User: How does this antibody Fv sit on its target, a DUF5340 domain-containing protein from Cyanobacteriota?

Target: MEPLPLPSHIHYELLLQLLERQTLFAANQNPVLRDQVQQLIATLRKAFAQQKQLEATCQQTYVSFEHRWSLNSGRPEKAPDFLATQTKPNEES

Starting design: VH: QVQLQQSGAELAKPGASVNLSCKASGYTFTDSFMHWVKQRPGQGLEWIGYIFPSISFTSYNQQFKDKATLTADKSSSTAYMQLSRLTYEDSSVYYCARANVYGNDNVLTLDVWGTGTTVTVSS VL: DVLMTQIPLSLPVSLGDQASISCRSSQNLKAFDGDNELEWYLQKPGQSPKLLIYKASTRASGVPDRFSGSGSGTDFTLKISRVEAEDLGVYYCFQDLYIPATFGSGTKLEIK

Predicted structure:
Amino acid sequence: MEPLPLPSHIHYELLLQLLERQTLFAANQNPVLRDQVQQLIATLRKAFAQQKQLEATCQQTYVSFEHRWSLNSGRPEKAPDFLATQTKPNEES
Amino acid sequence: QVQLQQSGAELAKPGASVNLSCKASGYTFTDSFMHWVKQRPGQGLEWIGYIFPSISFTSYNQQFKDKATLTADKSSSTAYMQLSRLTYEDSSVYYCARANVYGNDNVLTLDVWGTGTTVTVSS
Amino acid sequence: DVLMTQIPLSLPVSLGDQASISCRSSQNLKAFDGDNELEWYLQKPGQSPKLLIYKASTRASGVPDRFSGSGSGTDFTLKISRVEAEDLGVYYCFQDLYIPATFGSGTKLEIK
Repeated sequence: MEPLPLPSHIHYELLLQLLERQTLFAANQNPVLRDQVQQLIATLRKAFAQQKQLEATCQQTYVSFEHRWSLNSGRPEKAPDFLATQTKPNEES
Repeated sequence: QVQLQQSGAELAKPGASVNLSCKASGYTFTDSFMHWVKQRPGQGLEWIGYIFPSISFTSYNQQFKDKATLTADKSSSTAYMQLSRLTYEDSSVYYCARANVYGNDNVLTLDVWGTGTTVTVSS
Repeated sequence: DVLMTQIPLSLPVSLGDQASISCRSSQNLKAFDGDNELEWYLQKPGQSPKLLIYKASTRASGVPDRFSGSGSGTDFTLKISRVEAEDLGVYYCFQDLYIPATFGSGTKLEIK
């Protein structure tokens, strides 16, 4: 059986960074949008934690898995270089 | 058994910095969020922020963004919080707490708390 | 920020009494999935906080059935059917649906 293909952890990081550090502040003056962005962030945190649990289950049951950047690859890929150059400090304003 | 062992009490002067540690055992450190919480003497709990150690992703309460810096060392399963530019208002007990999916309910909860570290700022 | 208001701030009881603690949030705590994202923690004297209730009404593992949580949206209640000495301490409600996560002000359960 081929390794179970899973999203890269970097997929979750990119989404959370954009939402928390840019989208949330861009929506700050619209309470409805701000609340919806907040809920989206919370949902992504749950989903990421759930993928970590799935990976732990694979390890415990000896099922192999691999992280994939895209659908065009059967191998794990590195994050695009823009992640290495785009990371903001832990400052939120 | 899951445990979070925090470093011992800190005594510091105003303007200094301290580095608090939270060593995790009994679970895979990189699989969970680690939160930090402040409790002033005789008062309630304030949320500081969290880190997700596997990718070092952090989120901060705006009140603490210039006060606290969260880091993690995956090789030692230890989360750290540095408190900078200490003032008397920073004298508190600081807790770390793990957030993980609890049971089959797909809910992140602070299910395990550390022992707490007392920081005292005095001249 | 989501304000979490607890009533009462102090609750003196006799052992065996029923106790009731209220938590009101300034925003609706119902998540997209329909669950109420409200938790209750107990901090016993000299100890770290400990999870009691999550999703407003679900008891954490090992929590006695004399503890029950209820409520929805913005209004939540924790009840203790028969207070025991080990139940004394400070109770906090907590939300982590909206950043920053916030605790209630606390309710101290103490002997009359």

Advisor: All structures and effects here are computational: a prediction, not an assay, decides each verdict. H: and L: mark the antibody's heavy and light chains, numbered sequentially; unprefixed residues belong to the target.

The Fv covers a helical surface. H:F33, H:Y50 and H:L108 pack around R45, which forms a salt bridge with L:D96. L:D33 and L:E37 pair with K46, and H:D31 with K52. CDR-H2 lies across F48 and the E13 to R21 stretch, while the light chain reaches D35, Q38 and Q39.

User: Should H:F33→Y be considered a downgrade from the starting design?

Advisor: No, it is a predicted upgrade. Tyrosine keeps the ring packed against R45 and adds a hydrogen bond to that residue's backbone, while H:Y50 also gains one to R45. The hydroxyl probably helps by finding a partner at no cost to packing. This becomes the working design.

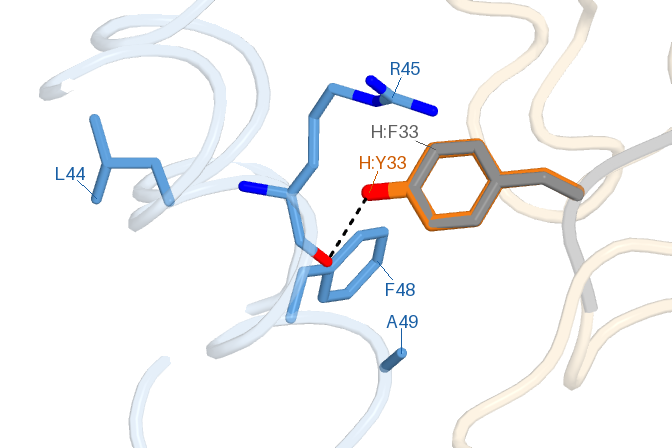
H:F33→Y beside R45, F48 and A49, with the old side chain gray, the new one orange and target residues blue. Here and below, any dashes link polar atoms that lie close in one sampled model; the discussion ignores those that don't recur across predictions.

User: Is H:S56→K + H:L108→E worse at binding than the working design?

Advisor: Yes, it is predicted to be worse. Neither residue at H:56 makes steady contact. In CDR-H3, H:108 trades packing on R45 and K46 for a salt bridge with K52. The pose shifts, breaking the H:D31 salt bridge and the H:Y33 hydrogen bond. The new charge may pull the binder out of place, though neither substitution is isolated.

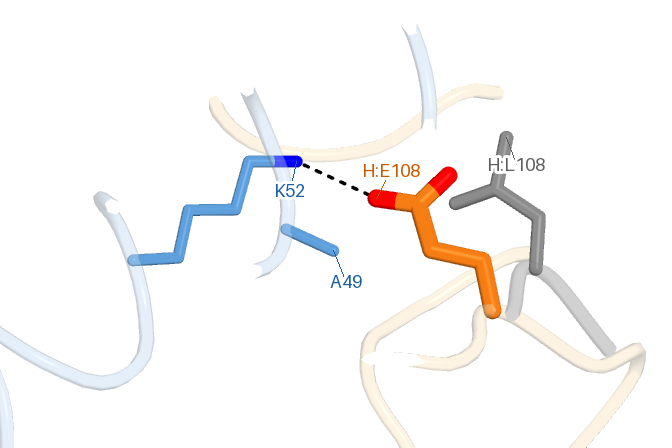
H:L108→E near A49 and K52, with the old binder laid onto the new pose.

User: With H:Y50→N + H:F52→Y + L:E37→Q, does the binder become less sticky?

Advisor: Yes, much less sticky in the prediction. The short H:N50 loses tyrosine's packing and hydrogen bond to R45. H:Y52 keeps F48 but exchanges K52 for E13, and L:Q37 reduces the K46 salt bridge to a hydrogen bond. Any of these could contribute.

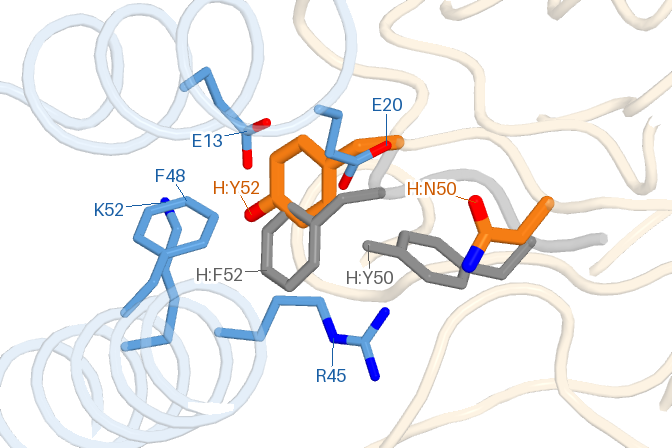
H:Y50→N and H:F52→Y among E13, E20, R45, F48 and K52.

User: Tag H:D31→S + L:Y98→I as better, worse or a tie.

Advisor: Worse, as modelled. H:S31 still touches K52 and bonds to its backbone, but the salt bridge goes. L:I98 keeps only Q38, giving up D35 and Q39. Elsewhere H:T58 loses a hydrogen bond to R21 and L:L97 leaves Q39, so the cause is hard to place.

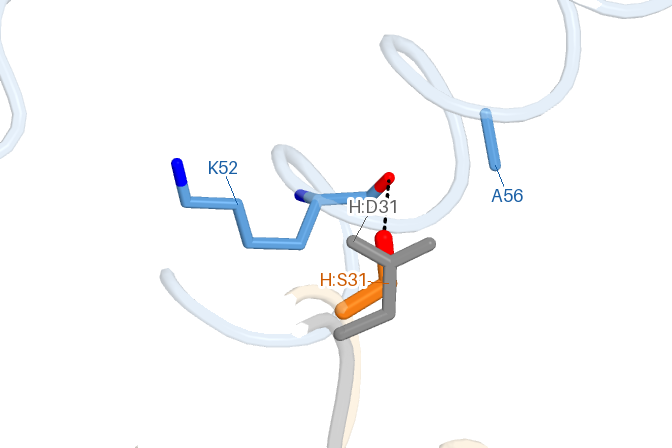
H:D31→S beside K52 and A56.

User: Is binding better after H:S56→I + H:L108→I, or not?

Advisor: It is not; the prediction is far worse. H:56 still has no steady partner, and H:I108 keeps R45 but loses K46. Isoleucine branches nearer the backbone than leucine and may fit less well, but so small a contact change hardly explains the drop.

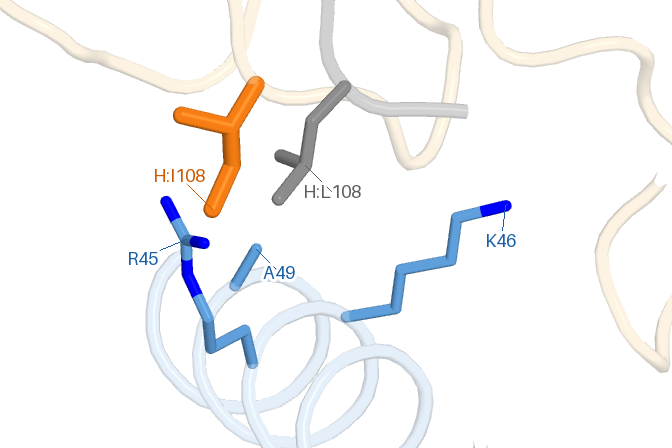
H:L108→I near R45, K46 and A49.

User: What's the likely effect of H:I55→V + H:S56→Y + H:L108→Q?

Advisor: Likely a large loss in binding. H:V55 keeps E13 but swaps H9 and F48 for I10, H:Y56 reaches Q86, and the polar H:Q108 only grazes R45, A49 and K52. The pose shifts, again costing the H:D31 salt bridge and H:Y33 hydrogen bond. H:56 and H:108 keep changing together, so their effects cannot be separated.

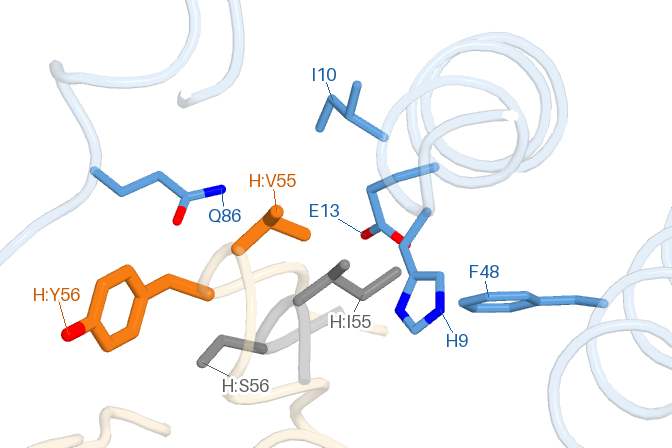
H:I55→V and H:S56→Y with H9, I10, E13, F48 and Q86.

User: Would H:I55→V alone count as a downgrade?

Advisor: No, the prediction is essentially a lateral move. Valine covers H9, E13 and F48 as isoleucine does, and H:S54 gains a hydrogen bond to H9. The previous loss therefore probably comes from the other substitutions. The working design still carries only H:F33→Y.

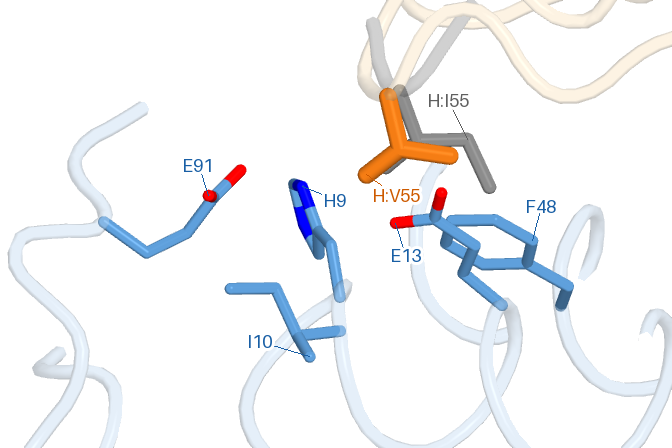
H:I55→V with H9, I10, E13, F48 and E91.

User: Is the L:Y98→L variant a poorer binder?

Advisor: No, it is computed to be equivalent. Leucine keeps Q38 while dropping D35 and Q39, so those tyrosine contacts seem dispensable. The earlier H:D31→S + L:Y98→I loss may instead reflect the serine, or isoleucine's shape.

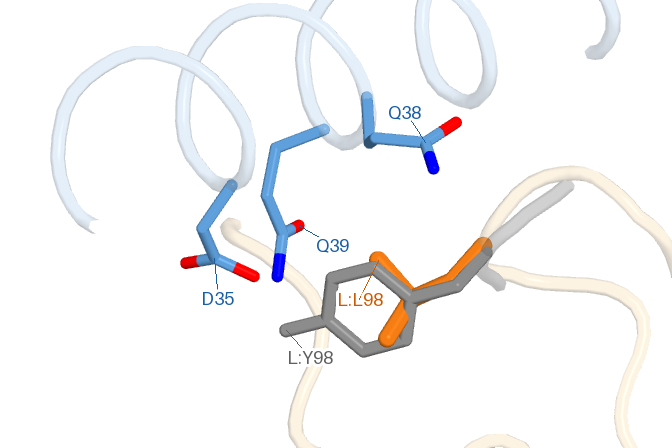
L:Y98→L beside D35, Q38 and Q39.

User: Does H:S54→D + H:F57→L + L:I99→L make the binder less sticky?

Advisor: No, it is predicted to become stickier. H:54 goes from brushing H9, F48 and K52 to forming a salt bridge with K52. H:L57 keeps Q17 but loses L16, and L:L99 keeps its backbone bond to Q38 while leaving E20 and I41. Hydrogen bonds from H:Y50 to R45 and H:T58 to R21 also go. The new charge pair is a plausible but unisolated source of the gain. All three substitutions join the working design.

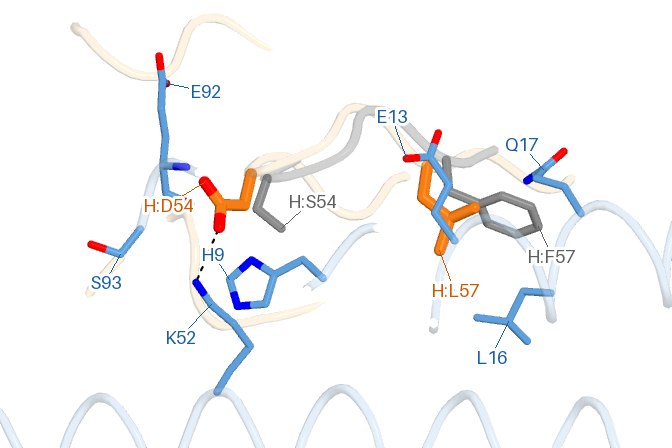
H:S54→D and H:F57→L with H9, E13, L16, Q17 and K52.

User: Better, worse or tie for H:I55→V + H:V101→L?

Advisor: Better, by prediction. In CDR-H3, valine at H:101 touches just A49, whereas the longer leucine also reaches Q50 and Q53. H:V55 adds H9 to E13 and F48, and H:T58 regains a bond to R21. Since H:I55→V alone is neutral in the earlier background, leucine's wider coverage is the likelier cause. Both are carried forward.

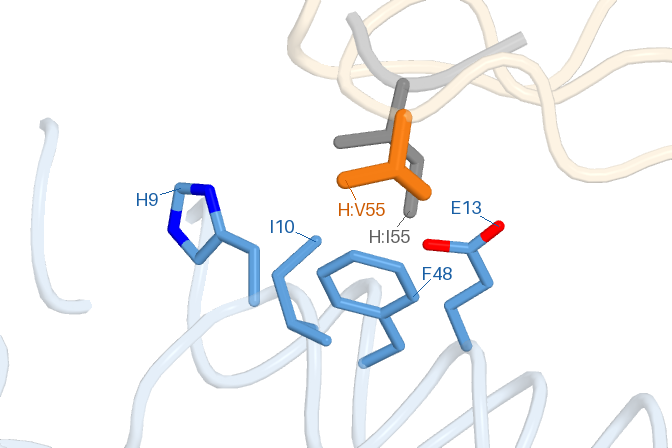
H:I55→V against H9, I10, E13 and F48.

User: Does binding improve after H:D31→N + L:F32→N?

Advisor: No, predicted binding is about unchanged. H:N31 packs on K52 without the salt bridge, perhaps tolerable because H:D54 also pairs with that lysine. L:N32 keeps the backbone hydrogen bond to Q39 and adds packing there.

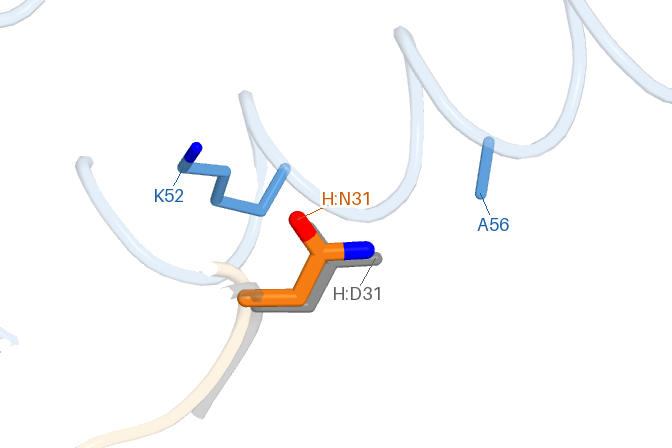
H:D31→N near K52 and A56.

User: What should we expect from H:Y33→E + L:Q27→Y + L:K30→H?

Advisor: Likely no real change. H:E33 replaces tyrosine's packing and hydrogen bond with a salt bridge to R45, possibly an even trade. L:27 barely reaches D35 either way, and L:30 keeps its backbone bond to Q39. The working design keeps H:Y33.

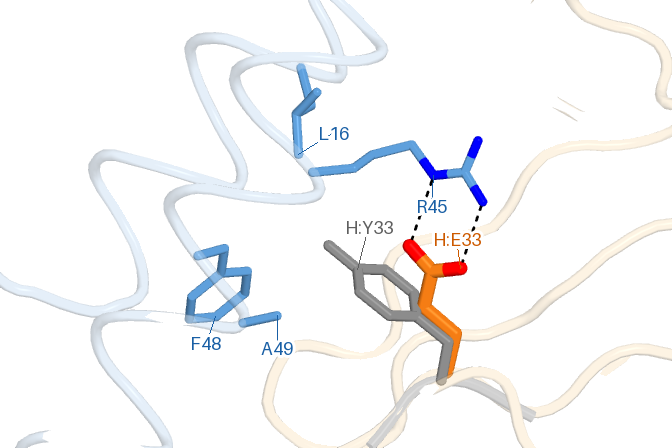
H:Y33→E among L16, R45, F48 and A49.

User: Is H:T30→S a step down from the working design?

Advisor: No, a sideways move in the prediction. Threonine's backbone hydrogen bond to K52 gives way to a glancing contact, suggesting that this CDR-H1 bond contributes little.

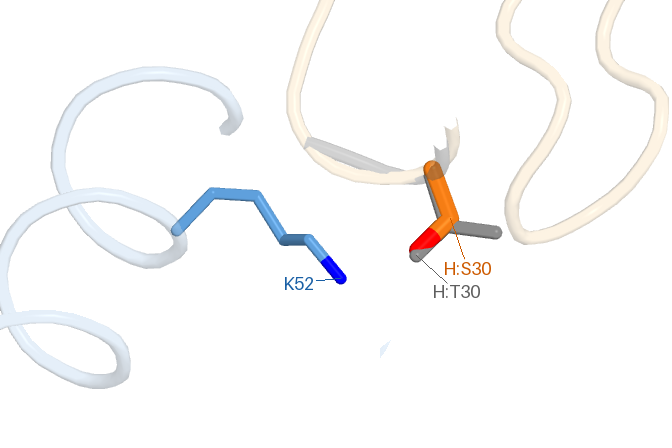
H:T30→S beside K52.

User: Does H:T30→N + H:L57→G bind the target less well?

Advisor: Yes, it is modelled as worse. H:N30 only skims K52, like the harmless serine. Glycine at H:57 gives up packing on E13, L16 and Q17, leaving a faint touch on E13, and H:T58 loses its R21 bond. Removing the leucine, which may also loosen the loop, is the more probable cause.

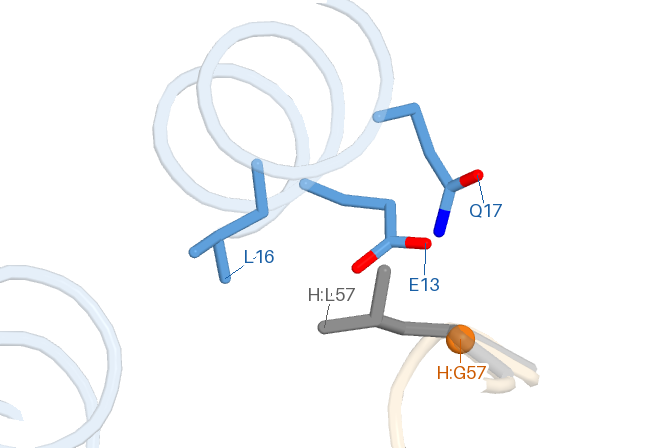
H:L57→G opposite E13, L16 and Q17.

User: With H:D31→N by itself, is any stickiness lost?

Advisor: No, it is predicted to be about equally sticky. Packing on K52 remains and the salt bridge goes, so this charge appears optional, at least with H:D54 present.

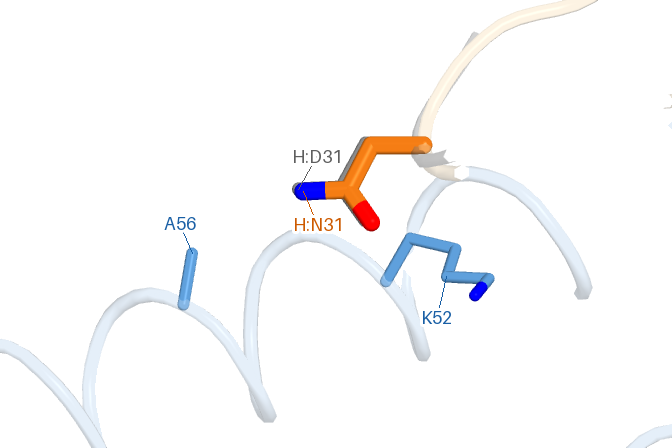
H:D31→N alongside K52 and A56.

User: Which tag fits H:T30→N + H:L101→Y + L:Y98→K: better, worse or tie?

Advisor: A predicted tie. H:N30 again loses the K52 bond. H:Y101 keeps leucine's contacts, adding K46 and a backbone hydrogen bond to Q53. L:K98 keeps Q38 and forms a salt bridge with D35 but drops Q39. Meanwhile, the L:D33 salt bridge to K46 and the H:N106 bond to Q50 disappear, so gains and losses may cancel.

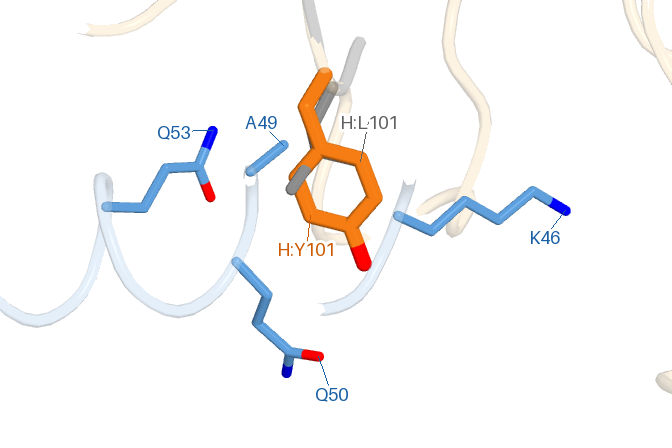
H:L101→Y against K46, A49, Q50 and Q53.

User: Is binding better after L:F32→N alone?

Advisor: Not better; it is computed to be about the same. Asparagine adds packing on Q39 and keeps the hydrogen bond, which comes from the backbone and so seems not to need the ring.

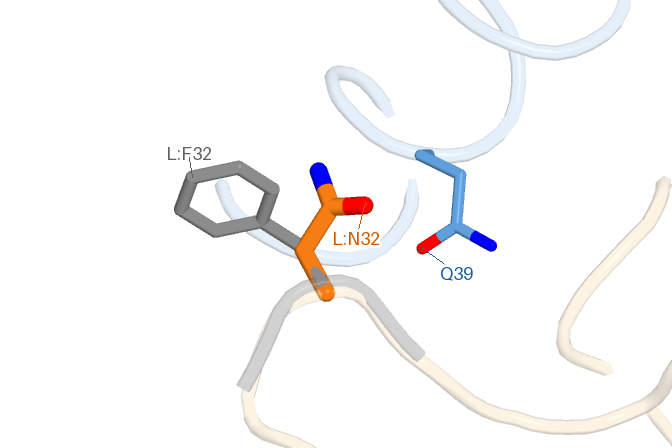
L:F32→N beside Q39.

User: Which design is best overall, and what does this target want?

Advisor: The best carries H:F33→Y + H:S54→D + H:I55→V + H:F57→L + H:V101→L + L:I99→L. It is predicted to bind far better than the start, with a confidently modelled interface.

Final design: VH: QVQLQQSGAELAKPGASVNLSCKASGYTFTDSYMHWVKQRPGQGLEWIGYIFPDVSLTSYNQQFKDKATLTADKSSSTAYMQLSRLTYEDSSVYYCARANLYGNDNVLTLDVWGTGTTVTVSS VL: DVLMTQIPLSLPVSLGDQASISCRSSQNLKAFDGDNELEWYLQKPGQSPKLLIYKASTRASGVPDRFSGSGSGTDFTLKISRVEAEDLGVYYCFQDLYLPATFGSGTKLEIK

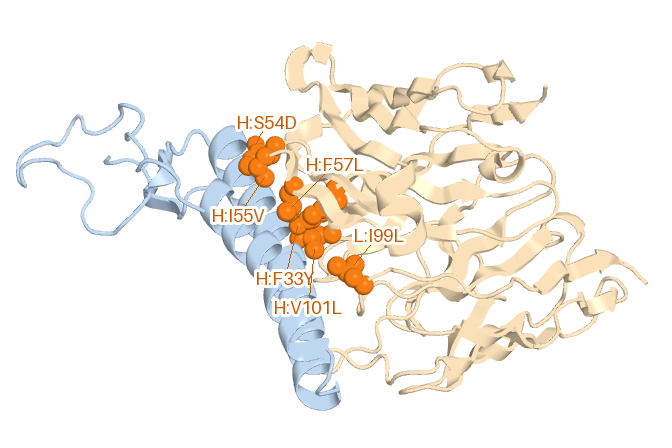
The whole final complex, with the target pale blue, the binder pale orange and side chains that differ from the start as orange spheres.

The predictions favor surrounding the target's basic residues with packing and complementary charge. R45 sits against H:Y33, H:Y50 and H:L108 and pairs with L:D96. Tyrosine beats phenylalanine at H:33, and glutamate appears tolerable there. K46 pairs with L:D33 and L:E37, and K52 with H:D54 and H:D31, where asparagine also serves.

Around these, they favor hydrophobic cover: H:F52 and valine or isoleucine at H:55 over F48, leucine at H:57 along E13 to Q17, and a side chain larger than valine at H:101, spanning A49 to Q53. H:30, L:32 and L:98 allow more variety.

The combinations to avoid, as predicted, are those that replace H:S56 and H:L108 together, strip H:57 to glycine, pair H:D31→S with L:Y98→I, or shorten H:Y50 while altering H:F52 and neutralizing L:E37. A new salt bridge seems worthwhile only if the surrounding packing and pose survive.